Substitutions in an antibody Fv modelled against a VapC family toxin

The target was a VapC family toxin of a type II toxin-antitoxin system from Methanosarcinales, possibly just one domain of it.

Target sequence: MILLDNTALSAFAHIDRLDIPSKLFGETFISESVYYEGILKAKKSERVDRIINCIKEGLIKITAHITL

Starting Fv, numbered sequentially along each chain: VH: QVQLLQGGAGLLKPSETLSLTCAVYGGDLLGSLWSWIRQPPGKGLEWIGEINDFGFKAYNPSLESRISISVDTSKNQVFLRVRFVTAADTAVYFCSGYYSDDDSPKLNQIWGQGTMVTVSS VL: DIVMTQSPLSLPVTPGEPASISCRSSQSLLNEYGENQLVWYLQKPGQAPHLLIYLASNLDSGVPGRFSGSGSGTDFTLKISRVEVEDVGVYYCMQSLQDPDTFGQGTKLEIK

The predicted pose of the binder on its target:
Amino acid sequence: MILLDNTALSAFAHIDRLDIPSKLFGETFISESVYYEGILKAKKSERVDRIINCIKEGLIKITAHITL
Amino acid sequence: QVQLLQGGAGLLKPSETLSLTCAVYGGDLLGSLWSWIRQPPGKGLEWIGEINDFGFKAYNPSLESRISISVDTSKNQVFLRVRFVTAADTAVYFCSGYYSDDDSPKLNQIWGQGTMVTVSS
Amino acid sequence: DIVMTQSPLSLPVTPGEPASISCRSSQSLLNEYGENQLVWYLQKPGQAPHLLIYLASNLDSGVPGRFSGSGSGTDFTLKISRVEVEDVGVYYCMQSLQDPDTFGQGTKLEIK
């Protein structure tokens, strides 16, 4: 399992490869702060849509923990 | 469907504290972003600040010393407080939100109806 | 703060004719992914603003196809190919690249 930071989350979302972290490391998490910075502050975009879709399908999970 | 309903006092005296509410219906606050925007009569729009239901927030630096934005997830409500109001704070105050529907990844934007706030001289 | 400057501030139009609104930012609105963090709003009389265009050129759901957005970096344009009576109101551009979000002054579109 892995905790993605904003840079990694956004980079995988940009190239449409949010499948990679879960394939390599299993359960994939982002912190509540990364969700705010990477998704909500970015507002509408295809990149954000991809992240939201992965969260809704359970590929990425939001956690209050900063470290795993 | 998500709906935003605004409440709070609309007539204030100088130096009082403005308190506004924005009630969110028909949606999950988790992961949503809510904003306050104001518009003086006959003038343009000014962003006040934003908050999500995890408590992450940002304020317009021009107002930061006088404002607070908060969320109460148990009541599905977002709040704005503006301390030490003057006539310059007379405006229509809007709440606005970005959220996603259960069946779509797309963020949608919705606005409240606006609350007219008048600060008397 | 990023300053947003709109022109014209008043735009009288005959129905059926095109309209064009300019928005200029004091610095580039491109993010690191090549996306322009620029939105267009319409505020109809007596209403809250509503989103028309996001990322400079993408129409929001339900927005009529006669609306279009273009531009990149610091110069942006909203166009209406044929103005309808229901298009009256004040048009705002807004940047969301950095806090605080800032708006242009507004362009009042009205029927002459």

Every structure and effect described here came from a computed prediction, and none was confirmed by experiment.

The first mutant, heavy-chain p.Asp102Arg in CDR-H3, came out level with the starting design in the prediction. Aspartate and arginine alike only grazed target Lys56, which probably explains why reversing the charge mattered so little. The starting design remained the current lead.

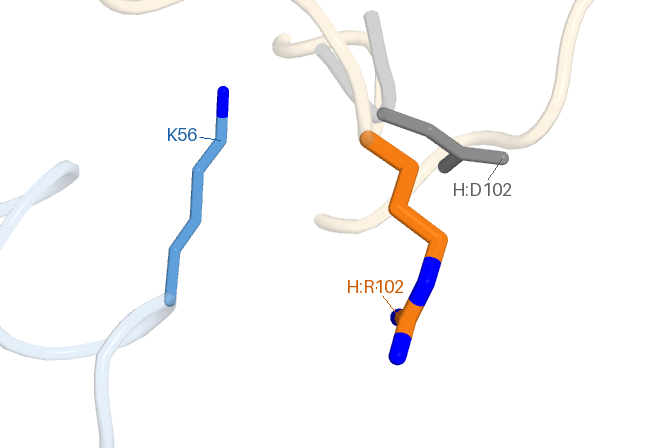
Heavy-chain p.Asp102Arg beside target Lys56, with the old side chain in gray, the new one in orange and the target in blue. These views use one predicted model apiece and draw its polar contacts as dashes; the text goes by what most predictions agree on, which may be fewer bonds.

Light-chain p.Tyr54Val, in the framework next to CDR-L2, was expected to be a weaker binder and was set aside. Both side chains lay against target Lys44, so the list of partners did not explain the loss. A broad aromatic ring may simply cover the lysine's long hydrocarbon stem better than a short, branched valine can.

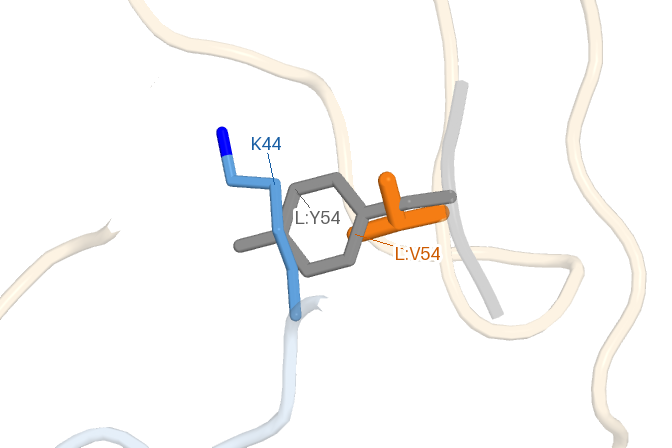
Light-chain p.Tyr54Val with target Lys44.

With heavy-chain p.Leu33Glu in CDR-H1, the prediction put the mutant behind the current lead. Leucine had rested against target Tyr36 and Leu40. Glutamate kept Leu40 and formed a salt bridge with target Lys43, but gave up Tyr36. The new ion pair apparently did not repay the cost of placing a carboxylate on a hydrophobic patch.

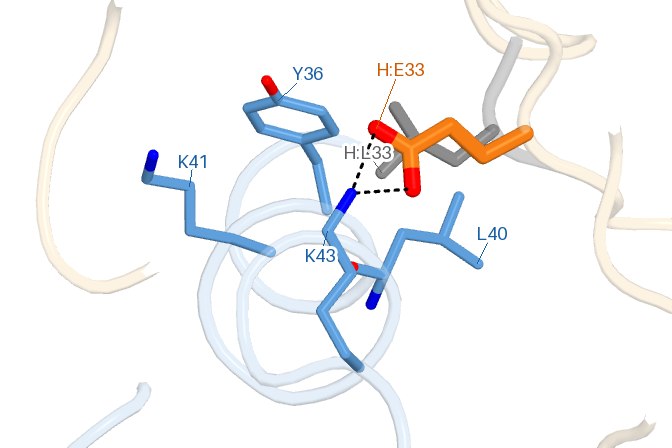
Heavy-chain p.Leu33Glu among target Tyr36, Leu40, Lys41 and Lys43.

Heavy-chain p.Leu33Phe/p.Phe56Asn, combined with light-chain p.Asn31Ala, also came out behind in the prediction. The phenylalanine touched target Leu40 and Lys43 instead of Tyr36 and Leu40. In CDR-H2, the asparagine retained target Tyr36 but lost the old ring's contacts with target Glu32 and Ser33. The CDR-L1 alanine dropped what had been only a faint contact with target Arg47. No single substitution could be blamed.

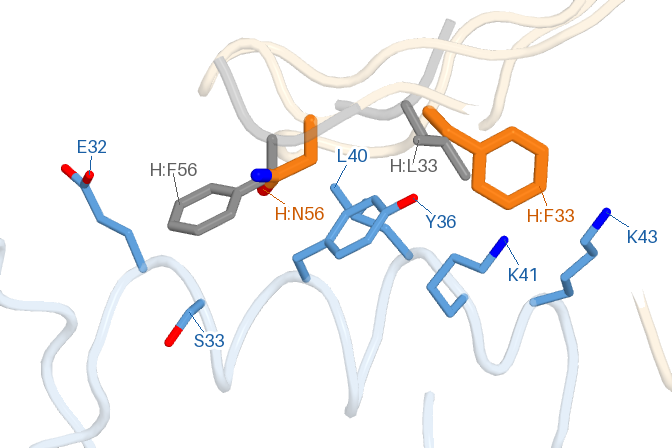
Heavy-chain p.Leu33Phe/p.Phe56Asn with target Glu32, Ser33, Tyr36, Leu40, Lys41 and Lys43.

Heavy-chain p.Glu50Tyr in CDR-H2 was expected to be a much weaker binder. The glutamate had made a hydrogen bond to target Tyr36 and a salt bridge with target Lys41. The mutant could not be placed reliably on the target, so nothing could be said about its contacts. Presumably a bulky, neutral ring was a poor replacement for a carboxylate that satisfied both a hydroxyl and a positive charge.

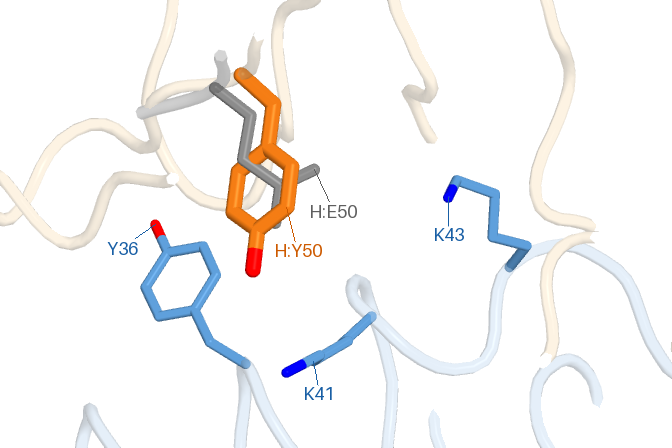
Heavy-chain p.Glu50Tyr near target Tyr36, Lys41 and Lys43.

The prediction placed heavy-chain p.Leu33Ala behind the current lead, which was still the starting design. Alanine touched target Leu40 but no longer reached Tyr36. Since this substitution added neither charge nor bulk, it suggested that leucine's hydrophobic volume was useful in itself.

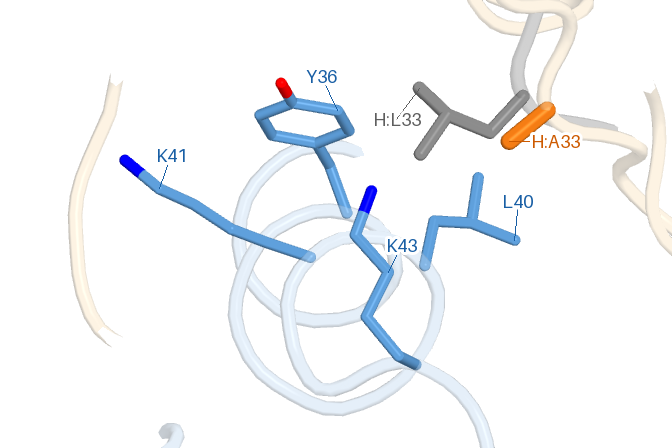
Heavy-chain p.Leu33Ala with target Tyr36, Leu40, Lys41 and Lys43.

Heavy-chain p.Gly31Tyr in CDR-H1 came out ahead in the prediction and became the current lead. Glycine had offered only a backbone hydrogen bond to target Tyr35. Tyrosine preserved that bond and laid its ring against target Tyr35, Ile55 and Lys56. Nearby, heavy-chain Asp53 also came against target Tyr35 and hydrogen-bonded to it. The likely benefit was that the ring covered a largely nonpolar surface that glycine had left unused.

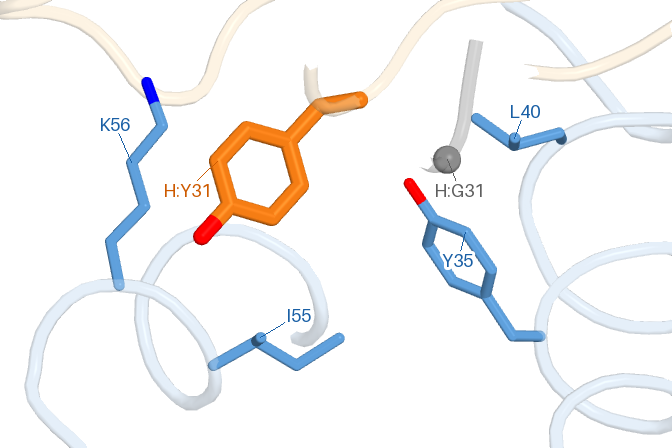
Heavy-chain p.Gly31Tyr with target Tyr35, Leu40, Ile55 and Lys56.

Adding heavy-chain p.Asn52Ser/p.Phe56Gln and light-chain p.Tyr33Gln gave a mutant expected to be a stronger binder, and all three were carried forward. In CDR-H2, the serine kept the asparagine's contact with target Tyr36 but lost Leu40. The neighbouring glutamine also stayed on Tyr36, exchanging the phenylalanine's contacts with target Glu32 and Ser33 for a hydrogen bond to the Glu32 backbone.

In CDR-L1, the new glutamine lay against target Ser10 and Arg47 as the tyrosine had, but its hydrogen bond went to Arg47 instead of Ser10. Light-chain Glu35 also settled against that arginine, while heavy-chain Tyr31 lost its backbone bond to target Tyr35. Flexible amides may suit these polar sites better than rings, although the gain belonged to the set as a whole.

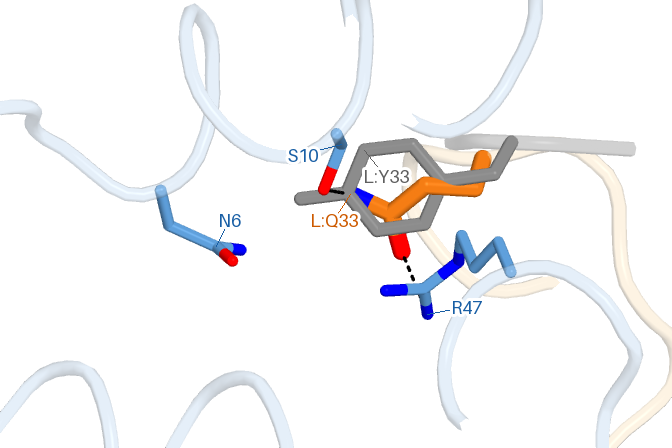
Light-chain p.Tyr33Gln with target Asn6, Ser10 and Arg47.

Light-chain p.Asp99Ser in CDR-L3 made no appreciable difference to the prediction and was not kept. A salt bridge with target Lys41 became a hydrogen bond to the same residue. A neutral polar partner therefore seemed sufficient here, perhaps because heavy-chain Glu50 was still available to balance the lysine's charge.

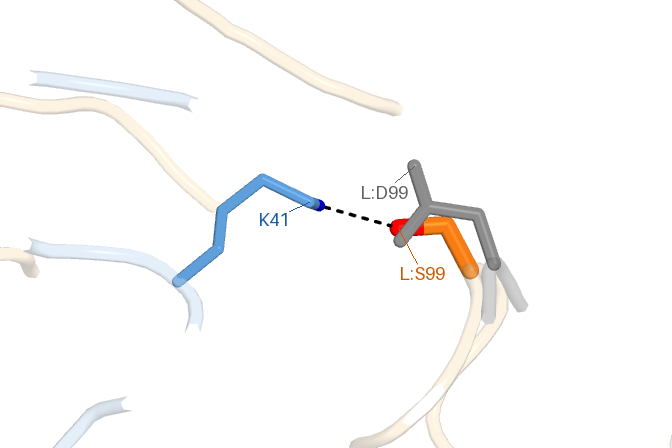
Light-chain p.Asp99Ser beside target Lys41.

Predicted binding was likewise about unchanged for heavy-chain p.Ser104Gly in CDR-H3, and the current lead stood. Serine had hydrogen-bonded to target Lys56 through its backbone, whereas glycine was only in loose contact. That bond appeared dispensable, possibly because heavy-chain Ser100 and Asp101 also served this lysine.

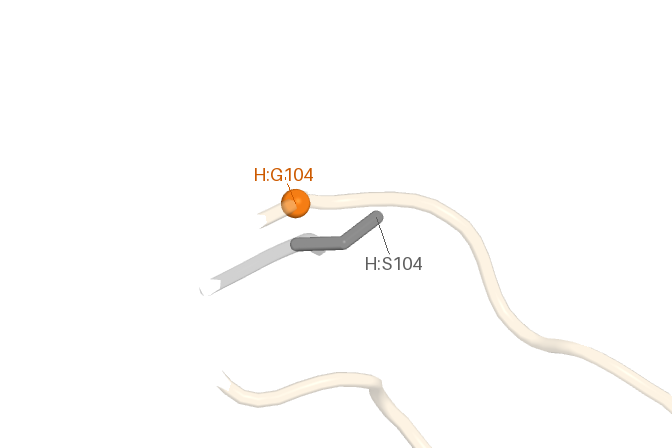
Heavy-chain p.Ser104Gly, with no target residue near enough to be drawn.

Heavy-chain p.Asp53His/p.Pro105Ile together with light-chain p.Tyr54Arg fell far behind in the prediction. Histidine lost the aspartate's hydrogen bond and close contact with target Tyr35. In CDR-H3, proline had lain along target Asp49, Ile52 and Asn53, of which isoleucine retained only Asn53. The arginine stayed against target Lys44 and gained a salt bridge with Asp49, but heavy-chain Leu107 lost both its backbone bond to Lys44 and its contact with target Val48. Removing the rigid proline may have unsettled the loop, though its effect could not be separated from the others.

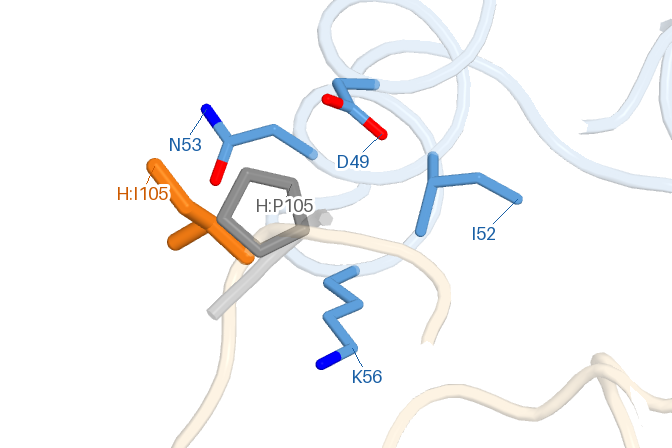
Heavy-chain p.Pro105Ile with target Asp49, Ile52, Asn53 and Lys56.

Light-chain p.Gln33Gly was expected to be a weaker binder than the current lead. Glycine merely skimmed target Ser10, His14 and Arg47, where glutamine had fitted against Ser10 and Arg47 and hydrogen-bonded to the latter. This suggested that the side chain was doing useful work, without showing that glutamine alone was better than the original tyrosine.

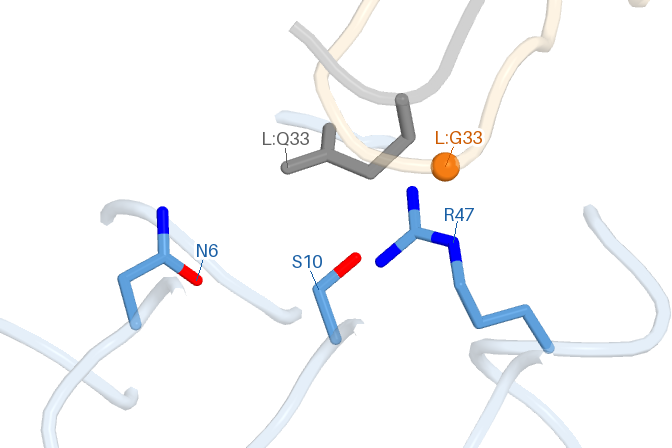
Light-chain p.Gln33Gly near target Asn6, Ser10 and Arg47.

For heavy-chain p.Leu33Arg, the prediction was a much weaker binder. Arginine touched target Leu40 and Lys41 and hydrogen-bonded to the Leu40 backbone, but it left Tyr36 and brought its positive charge close to target Lys43. Heavy-chain Leu107 also lost contact with target Ile52. Like glutamate, phenylalanine and alanine, arginine failed to span Tyr36 and Leu40, and charge repulsion plausibly explained why the drop was larger.

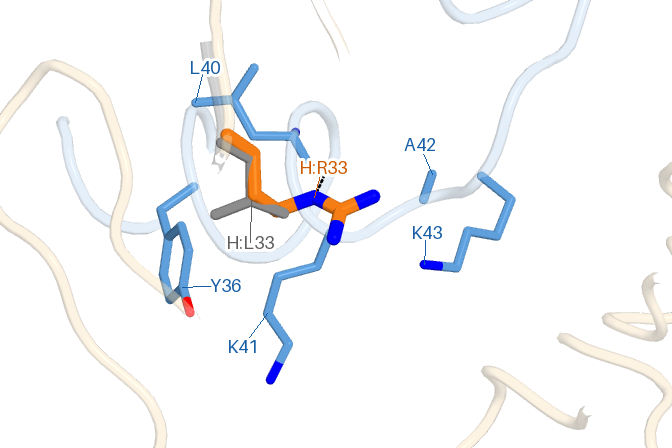
Heavy-chain p.Leu33Arg among target Tyr36, Leu40, Lys41, Ala42 and Lys43.

The mutant carrying heavy-chain p.Asp102Ser and light-chain p.Glu35Gln/p.Tyr54Ala came out far behind in the prediction. The serine remained marginal to target Lys56, just as aspartate had been. Neutralizing the CDR-L1 glutamate removed its salt bridge with target Arg47, and light-chain Gln33 no longer lay against that arginine either. The alanine scarcely reached target Lys44. Given the earlier tolerance of arginine at heavy-chain position 102 and the cost of valine at light-chain position 54, the light-chain substitutions were the likelier causes, though neither was isolated.

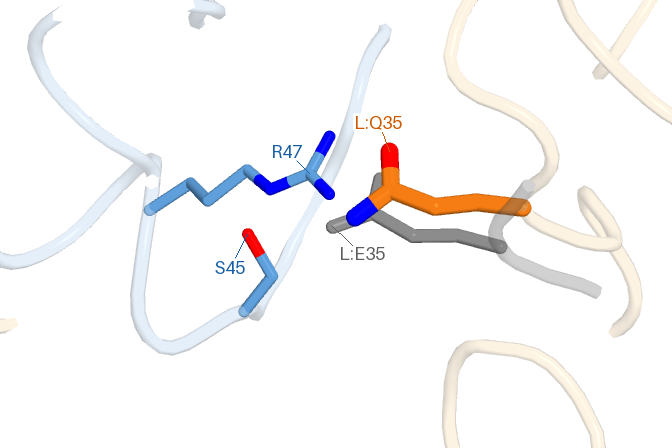
Light-chain p.Glu35Gln with target Ser45 and Arg47.

Heavy-chain p.Tyr31Phe finished even with the current lead in the prediction, so tyrosine stayed. Phenylalanine held on to target Tyr35 and Ile55 and touched Ile52 in place of Lys56, implying that the ring mattered more than the hydroxyl. Heavy-chain Leu33 lost target Tyr36 and light-chain Asp101 lost its salt bridge with target Lys43 at no evident net cost, a caution against explaining any outcome by a single contact.

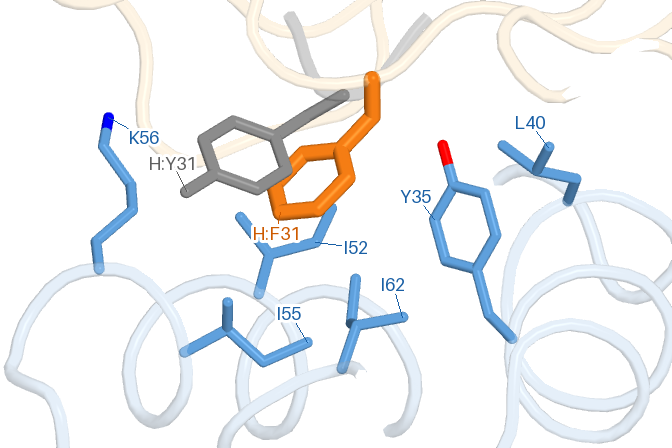
Heavy-chain p.Tyr31Phe with target Tyr35, Leu40, Ile52, Ile55, Lys56 and Ile62.

Light-chain p.Asp60Tyr in CDR-L2 was expected to be a stronger binder and was adopted. The aspartate's salt bridge with target Lys44 gave way to a ring lying against the same lysine. Heavy-chain Pro105 gained a backbone hydrogen bond to target Asn53, while heavy-chain Ser104 lost its bond to target Lys56. Exposed ion pairs often contribute little because water competes for both charges, so covering the lysine may have been worth more than pairing with it.

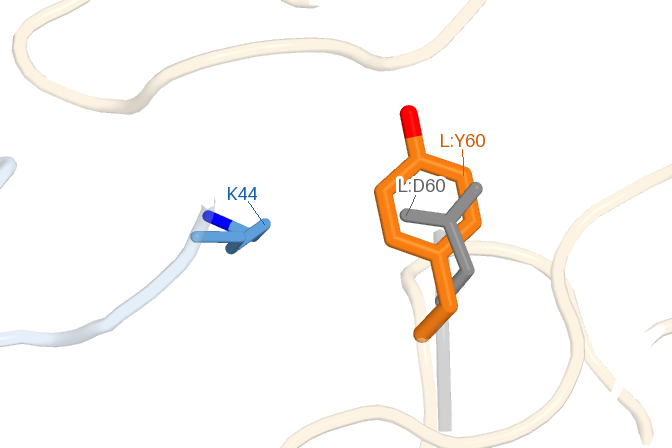
Light-chain p.Asp60Tyr beside target Lys44.

That mutant was the best design overall, carrying heavy-chain p.Gly31Tyr/p.Asn52Ser/p.Phe56Gln and light-chain p.Tyr33Gln/p.Asp60Tyr. It came out far ahead of the starting design in the prediction, with a confidently modelled interface.

Final Fv: VH: QVQLLQGGAGLLKPSETLSLTCAVYGGDLLYSLWSWIRQPPGKGLEWIGEISDFGQKAYNPSLESRISISVDTSKNQVFLRVRFVTAADTAVYFCSGYYSDDDSPKLNQIWGQGTMVTVSS VL: DIVMTQSPLSLPVTPGEPASISCRSSQSLLNEQGENQLVWYLQKPGQAPHLLIYLASNLYSGVPGRFSGSGSGTDFTLKISRVEVEDVGVYYCMQSLQDPDTFGQGTKLEIK

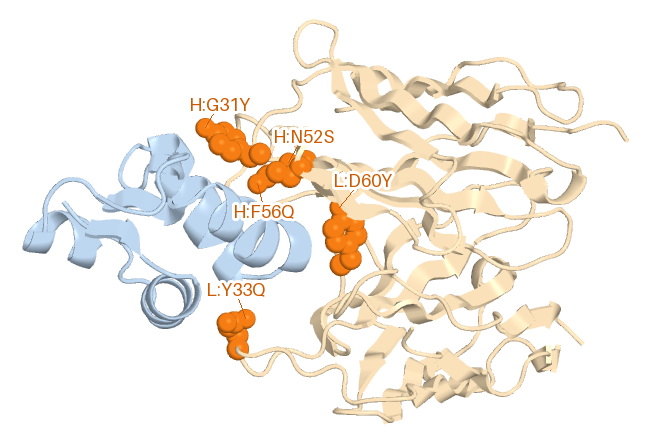
The whole final complex, with the target in pale blue, the binder in pale orange and the side chains that differ from the start as orange spheres.

Taken together, the predictions favored nonpolar cover for the target's helical surface: an aromatic ring at heavy-chain 31 against target Tyr35 and Ile55, and leucine at heavy-chain 33 across target Tyr36 and Leu40. Heavy-chain Phe54 also lay against target Tyr35 and Ile62, but was never varied. Among the target's basic residues, Lys41 was well matched by heavy-chain Glu50, Lys44 by tyrosines at light-chain 54 and 60, and Arg47 by light-chain Gln33 and, less certainly, the charge of light-chain Glu35. Heavy-chain Ser52, Asp53, Gln56 and Pro105 were supported only by combined mutants, while heavy-chain 102 and 104 and light-chain 99 tolerated the single substitutions tried.

The predictions disfavored charged or very small side chains at heavy-chain 33, especially a positive one near target Lys43, a bulky neutral ring at heavy-chain 50, and cutting back light-chain 33 or 54. A new salt bridge did not rescue mutants that gave up close nonpolar contact.